Designing a nanobody against a Bradyrhizobium gene transfer agent family protein

A phenylalanine stands on one of the target's helices, with leucines just before it and a glutamate just after. A nearby helical stretch, rich in alanine, adds a methionine, a tyrosine and valines to this largely hydrophobic site. The target is a gene transfer agent family protein from Bradyrhizobium, and the binder is a 118-residue nanobody. Every structure and binding outcome here comes from computation, and none from measurement.

Target sequence: MSEVDPCARTITWGEQTYGLNLNYPWVRRVLSYRGINGKPPASLLLGFETGAYSIDDIERILELGLIGSGMSERDADKLLDQHVRGAPVAANAAVAADVLMALYVGKPDDARA

Starting nanobody: QVQLVESGGGLVQAGGSLRLSCVVSGSISGTIMMGWYRQAPGKQRELVAAIFSSGNTAYVDSVKGRFTISKDNAKKTVYLQMNSLKPEDTADYFCNLLRMADGFESVWGQGTQVTVSS

The two are predicted to dock like this:
Amino acid sequence: MSEVDPCARTITWGEQTYGLNLNYPWVRRVLSYRGINGKPPASLLLGFETGAYSIDDIERILELGLIGSGMSERDADKLLDQHVRGAPVAANAAVAADVLMALYVGKPDDARA
Amino acid sequence: QVQLVESGGGLVQAGGSLRLSCVVSGSISGTIMMGWYRQAPGKQRELVAAIFSSGNTAYVDSVKGRFTISKDNAKKTVYLQMNSLKPEDTADYFCNLLRMADGFESVWGQGTQVTVSS
């Protein structure tokens, strides 16, 4: 059991750590058809370099990540209400960039034994 | 090509301070974000602080007011100043670089251990 899902990432709010995974099949289909609020994932990733992302983009990335890690839409929405909506966005944006990047690079480049 | 080397970890008493450094060797062109993450034994790696290429900084709630991330582009170095350290900050600390070069890249350092004793 040493293999880790290459696209799995985590976010910690308070004392709790939650899984994020955008590589779940229906999430990938949503990303393919709709992007993230109409933006292709790669365009949004490049937007993090220039600050060209919205609060809604961060919410959607985290929502899809939580759902893709096995959470119900209802429970994901509750966590977004608790920790994302109305909160400073920067830490959530950093994690969102990381999990979105995972779709392109896969597993963390942390191969130390 | 691009490598990250962390330093500055060690053993410190609760309430103490440490300053971590992350030096990038190789090109930093196309940098989107650099960050510090930590991983305690038996736990998943988690974000601690990040700095975007715009200069905007981000912190998780548990370290706000105690930790400061900064960068020196001329030295290709990112710092994490950790003050008011608590035993719960004990972890391996890793530097990460997200960039767009000849494709998207995520590069990690080897880590530096921080141990905070009570």
């Amino acid at each position: 059991m040493s293999e880790v899902d290459p696209c799995a990432r985590t976010i910690t709010w308070g004392e709790q750590t939650y899984g994020l995974n955008l590589n779940y099949p229906w999430v990938r289909r949503v990303l393919s058809y709709r992007g993230i609020n109409g933006k292709p994932p790669a365009s949004l990733l490049l937007g993090f370099e220039t600050g060209a992302y919205s609060i809604d983009d961060i919410e959607r990335i985290l929502e899809l990540g939580l759902i893709g890690s096995g959470m119900s839409e209802r429970d994901a929405d509750k966590l977004l209400d608790q920790h994302v909506r109305g909160a400073p966005v920067a830490a959530n944006a950093a994690v969102a960039a990381d999990v979105l990047m995972a779709l392109y690079v896969g597993k963390p480049d942390d191969a130390r034994a | 090509q691009v490598q990250l080397v962390e330093s500055g970890g060690g053993l410190v008493q609760a309430g103490g301070s440490l300053r971590l450094s992350c030096v990038v060797s190789g090109s930093i062109s196309g940098t989107i974000m650099m960050g510090w993450y930590r991983q305690a034994p038996g736990k998943q790696r988690e974000l601690v602080a990040a700095i975007f290429s715009s200069g905007n900084t981000a912190y998780v709630d548990s370290v706000k007011g105690r930790f400061t991330i900064s960068k020196d582009n001329a030295k290709k170095t990112v710092y994490l100043q950790m003050n008011s350290l608590k035993p719960e900050d004990t972890a391996d600390y890793f530097c990460n670089l997200l960039r767009m070069a000849d494709g998207f890249e995520s590069v990690w350092g080897q880590g530096t251990q921080v141990t905070v004793s009570s």

Residues are numbered sequentially along each chain, with no antibody numbering scheme. Every replacement is in the binder, and each variant is made from and compared with the reference, the best design so far.

Binder F52, in CDR2, rests against target F48, A93 and A94. With F to I at position 52, would you expect a stronger or weaker binder? Much weaker, by prediction. The variant cannot be placed on the target with confidence. Isoleucine is hydrophobic too, so the ring's reach and flat face probably matter.

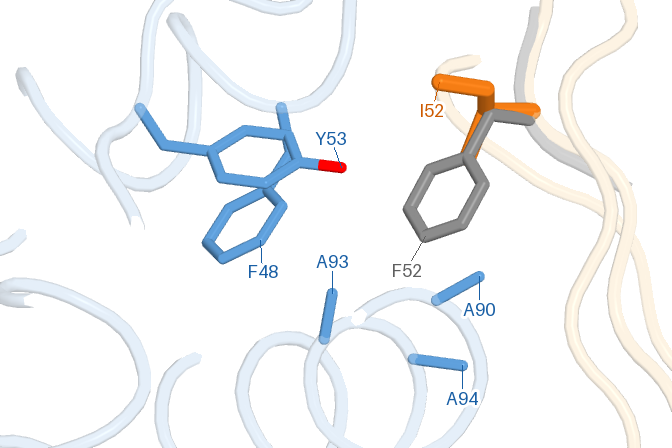
F to I at position 52, laid onto the earlier pose, with the old side chain in gray, the new one in orange and target residues, including F48, A93 and A94, in blue. Only one of the repeated predictions is pictured each time, with dashes for its possible hydrogen bonds; the description keeps to bonds found in a majority of the models.

Binder A58, also in CDR2, lies against target A90. Would a variant with A to W at position 58 be predicted to beat the reference? No, it falls far short. No reliable complex emerges, probably because an indole ring cannot fit where a methyl group meets the target.

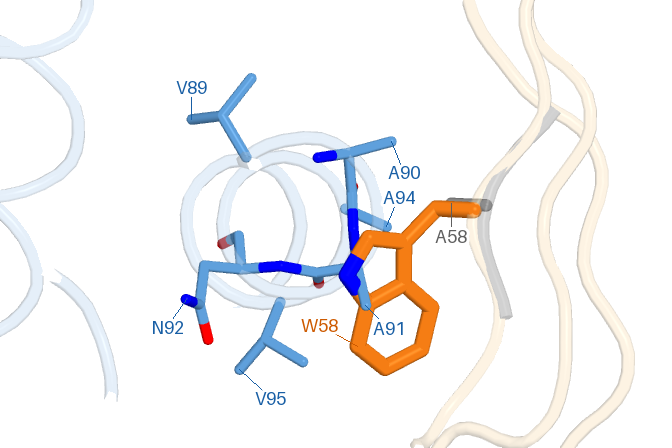
A to W at position 58, laid onto the earlier pose near target A90, A91 and A94.

In CDR3, binder F104 touches target A42, L45, L46, M101 and Y104. Is F to L at position 104 a gain in predicted affinity? No, it is a large loss. The binding arrangement becomes uncertain. Leucine keeps the oily character but probably fills too little of this hydrophobic patch.

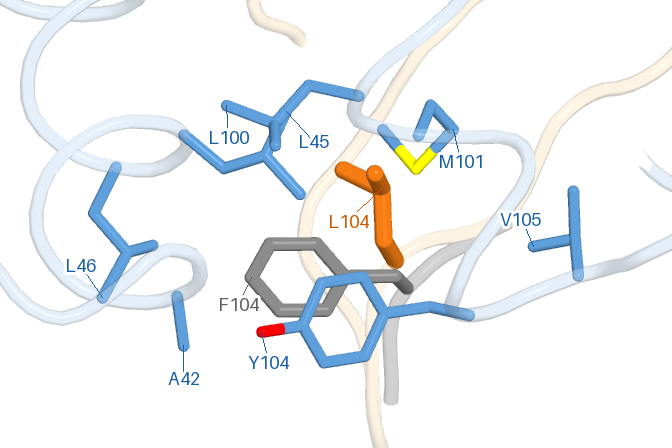
F to L at position 104, laid onto the earlier pose near target A42, L45, L46, M101 and Y104.

Binder G30, in CDR1, grazes target E49, and binder Y59, in CDR2, grazes target A91. Do G to M at position 30 and Y to F at position 59 together push predicted affinity up or down? Sharply down. No dependable pose is found. Losing glycine's flexibility or tyrosine's hydroxyl could be responsible, but the pair cannot be separated.

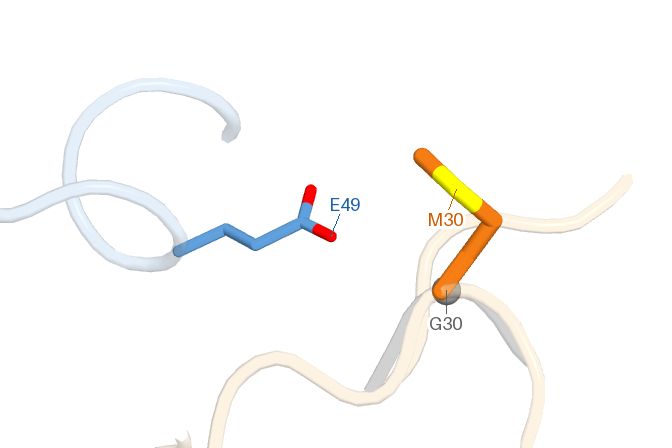
G to M at position 30, laid onto the earlier pose beside target E49.

In CDR3, binder L98 sits against target A97 and M101, while binder S106 brushes target M101 and V105. With L to F at position 98 and S to A at position 106, is the modelled binding stronger or weaker? Stronger, and this variant becomes the reference. Binder F98 contacts target L45, M101 and V105, and binder A106 settles against target V105. Elsewhere, binder R45 gains a salt bridge to target D109 and binder F52 reaches target A97, while binder Q44 and R45 leave target T10 and binder M33 leaves target A94. Both replacements plausibly suit the nonpolar surface, though neither can take the credit alone.

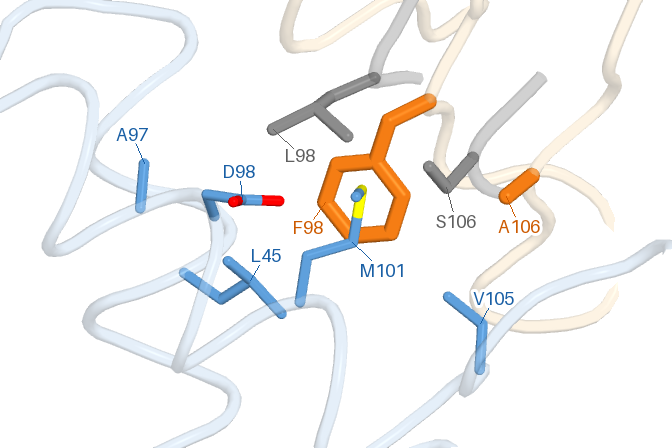
L to F at position 98 and S to A at position 106, with target L45, A97, M101 and V105.

Binder N96, in CDR3, only skims target M101. Would N to H at position 96 outdo the new reference in predicted binding? No, it falls short. Histidine does press against target M101, so the contacts do not explain the loss.

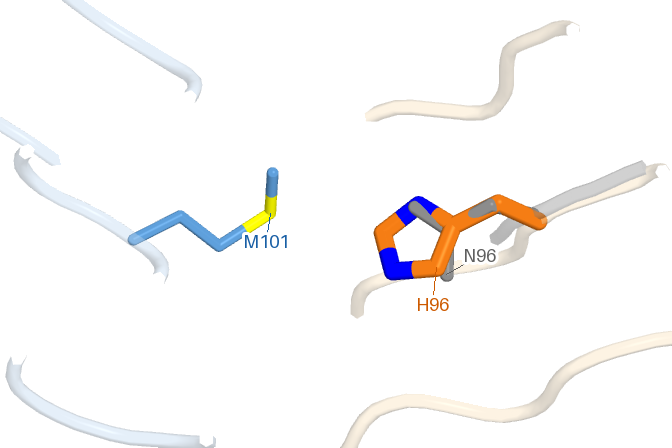
N to H at position 96, beside target M101.

Binder S53, in CDR2, makes a hydrogen bond to the backbone of target E49. Does S to Y at position 53 improve predicted affinity? No, it reduces it. Tyrosine leans on target E49 without that bond, and the salt bridge from binder R45 to target D109 disappears. The bulky ring may keep the loop from approaching closely.

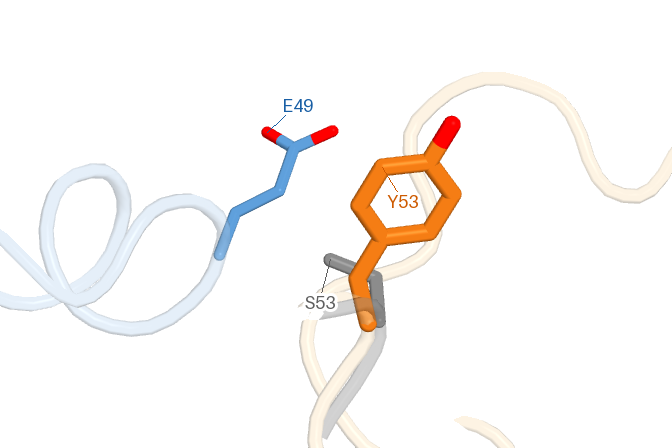
S to Y at position 53, beside target E49.

Binder A58 still faces target A90. Which way does A to I at position 58 move predicted affinity? Far down. The model finds no convincing fit. Since isoleucine fares as poorly as tryptophan, there seems to be room for only a small side chain.

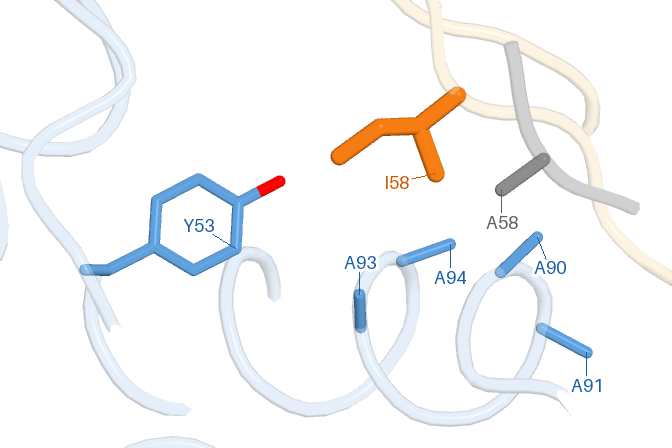
A to I at position 58, near target A90, A91, A93 and A94.

Binder F98 lies against target L45, M101 and V105. Would F to Q at position 98 give a stronger or weaker predicted binder? Much weaker. The complex is no longer confidently modelled. An amide among these nonpolar side chains probably gives up water without finding a good partner.

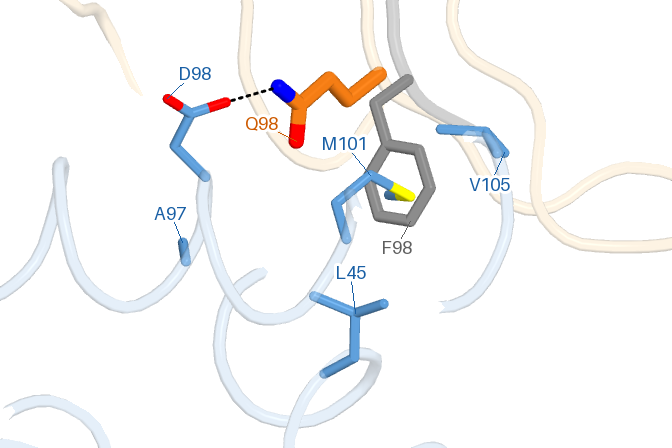
F to Q at position 98, near target L45, M101 and V105.

Binder F104 now contacts target A42, L45, L46 and Y104. If F to Y at position 104 were built, would you expect it to beat the reference? It is predicted to fall far behind, with no trustworthy pose. Only a hydroxyl is added, which may crowd the patch or be buried unpaired. Together with the leucine result, this suggests a close fit to phenylalanine.

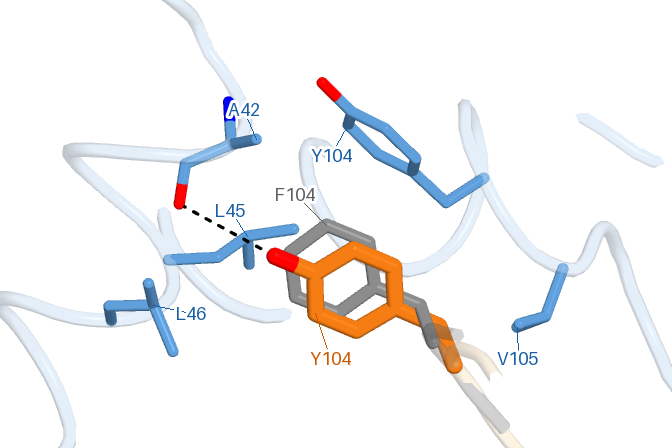
F to Y at position 104, near target A42, L45, L46 and Y104.

Binder S53 still holds its hydrogen bond to the backbone of target E49. Is S to G at position 53 a gain in predicted affinity? Yes, a large one, and it is carried forward. Glycine makes only faint contact with target E49, so the contacts alone do not account for this. Having no side chain may let the loop bend more comfortably near the target, which would also fit the poorer result with tyrosine.

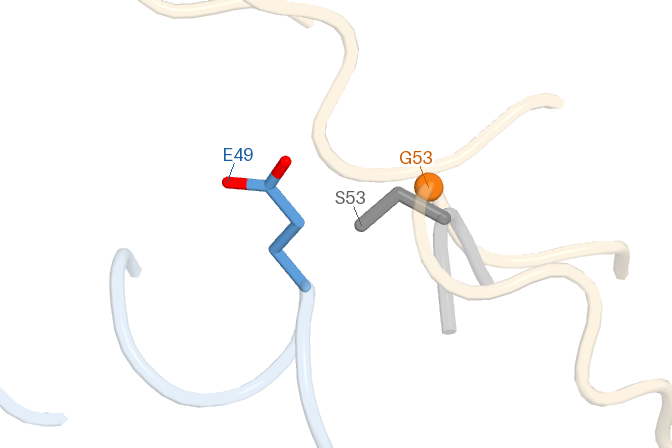
S to G at position 53, beside target E49.

Binder G53 grazes target E49, and binder F98 covers target L45, M101 and V105. Do G to I at position 53 and F to D at position 98 send predicted affinity up or down? Steeply down. No credible complex forms in the model. Bulk at 53 and charge at 98 are both plausible causes, and their shares are unknown.

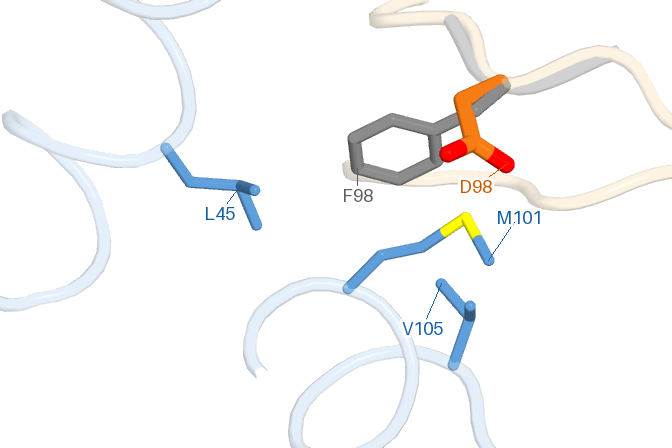
F to D at position 98, laid onto the earlier pose near target L45, M101 and V105.

Binder I32, in CDR1, nestles against target L46, F48 and E49, the last of which binder G53 also skims. With I to P at position 32 and G to L at position 53, do you expect stronger or weaker binding? The prediction is far weaker, and the placement is uncertain. Proline may distort CDR1, leucine may crowd CDR2, or both may happen.

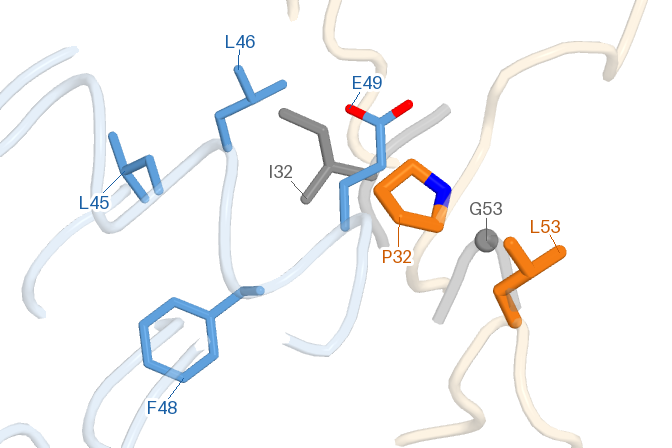
I to P at position 32 and G to L at position 53, near target L46, F48 and E49.

Binder I32 has those same neighbours, and binder E105, in CDR3, lightly touches target V105. Would I to V at position 32 with E to T at position 105 surpass the reference in predicted binding? No, it trails by a wide margin. Binder V32 keeps target F48 and E49 but misses L46, which binder F104 also loses. Binder T105 still only brushes target V105. Poorer coverage of target L46 is a likely cause, though neither replacement is tested alone.

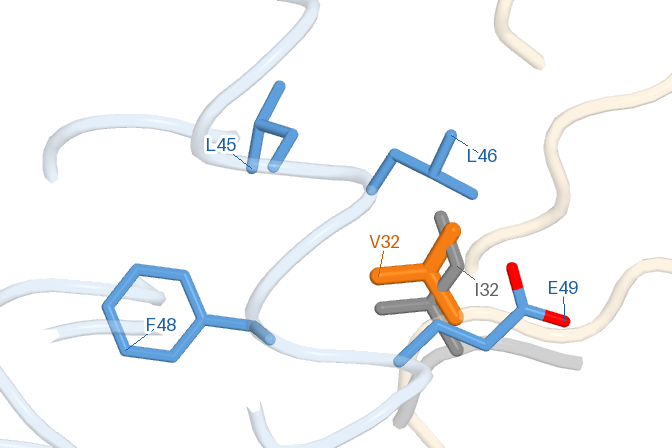
I to V at position 32, near target L46, F48 and E49.

Consider binder I32 by itself, against target L46, F48 and E49. Does I to Y at position 32 raise predicted affinity? No, it lowers it greatly. The nanobody has no well-defined place on the target. A long, rigid ring probably cannot use the space that suits a compact, branched side chain.

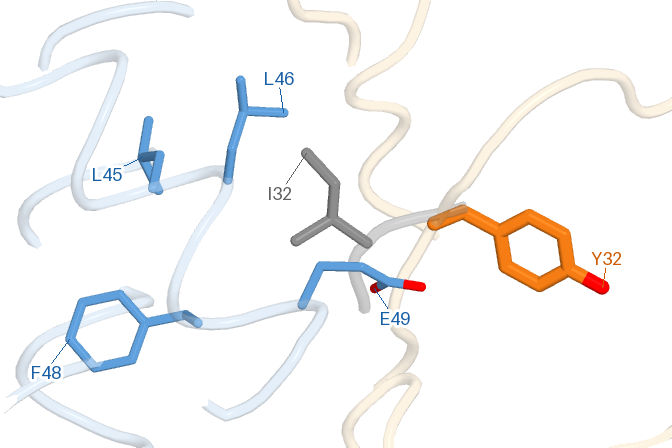
I to Y at position 32, near target L46, F48 and E49.

Binder Y59 has only a glancing contact with target A91. Does Y to H at position 59 move predicted affinity up or down? Up, and this variant becomes the reference. Histidine touches target A91 just as lightly, but a backbone-to-backbone hydrogen bond appears between binder G53 and target E49. The benefit may be indirect, through how CDR2 sits.

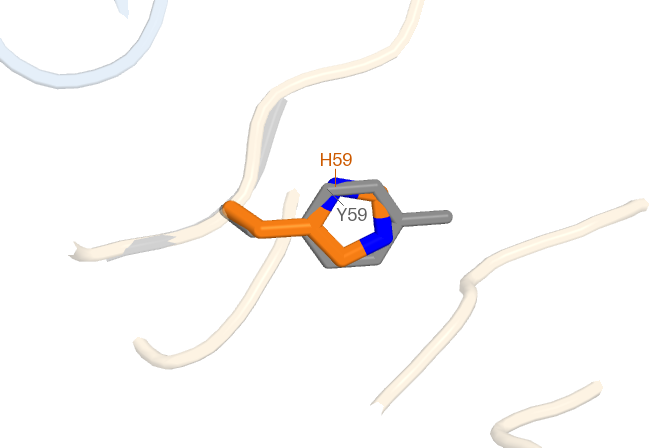
Y to H at position 59, with no target residue close enough to be drawn.

Binder F52 rests on target F48 and A94. With F to N at position 52, is the predicted binder stronger or weaker? Much weaker. Asparagine hydrogen-bonds to the backbone of target F48 and E49 and lies against E49. Binder S54 gains a bond to that glutamate's backbone, binder M33 reaches target A97, and binder R45 loses an unfavorable approach to target K107. These gains apparently cannot replace the aromatic packing, in keeping with the isoleucine result.

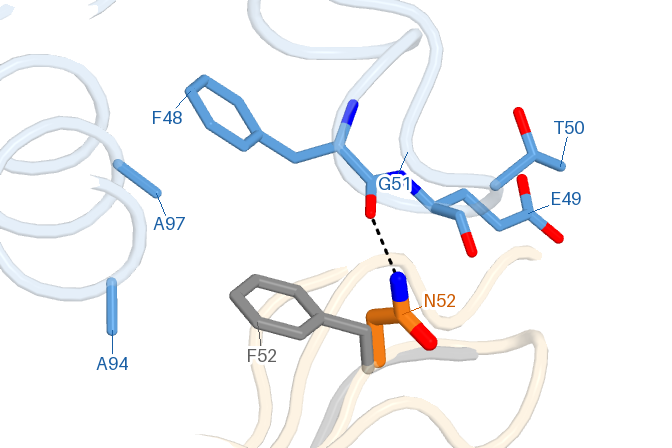
F to N at position 52, near target F48, E49 and A94.

The best design overall carries S to G at position 53, Y to H at position 59, L to F at position 98 and S to A at position 106. It is predicted to bind far better than the start, with a confidently modelled interface.

Final nanobody: QVQLVESGGGLVQAGGSLRLSCVVSGSISGTIMMGWYRQAPGKQRELVAAIFGSGNTAHVDSVKGRFTISKDNAKKTVYLQMNSLKPEDTADYFCNLFRMADGFEAVWGQGTQVTVSS

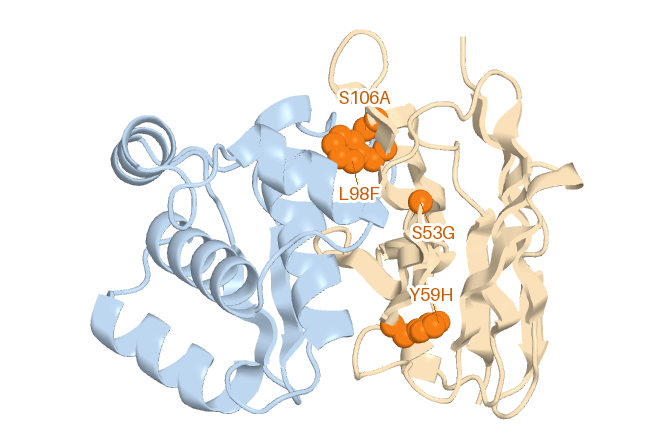
The whole final complex, with the target in pale blue, the binder in pale orange and the side chains that differ from the start as orange spheres.

For this target, the predictions favor a hydrophobic core built on three binder phenylalanines: F52 on target F48 and A94, F98 on target L45, M101 and V105, and F104 on target A42, L45, L46 and Y104. They also favor isoleucine at binder position 32, reaching target L46 and F48, and alanine at 58, facing target A90. Glycine is preferred at 53, where the binder's backbone bonds to that of target E49, and histidine at 59. Alanine at 106, against target V105, is supported only in combination with F98.

Around this core, binder L47 rests on target A94, V95 and D98, binder Y37 hydrogen-bonds to target D98, and binder R45 forms a salt bridge with target D110, though no variant tests these positions. The predictions argue against bulk at binder positions 53 and 58, tyrosine at 32, histidine at 96, polar side chains at 52 and 98, and even seemingly mild replacements of the rings at 52 and 104.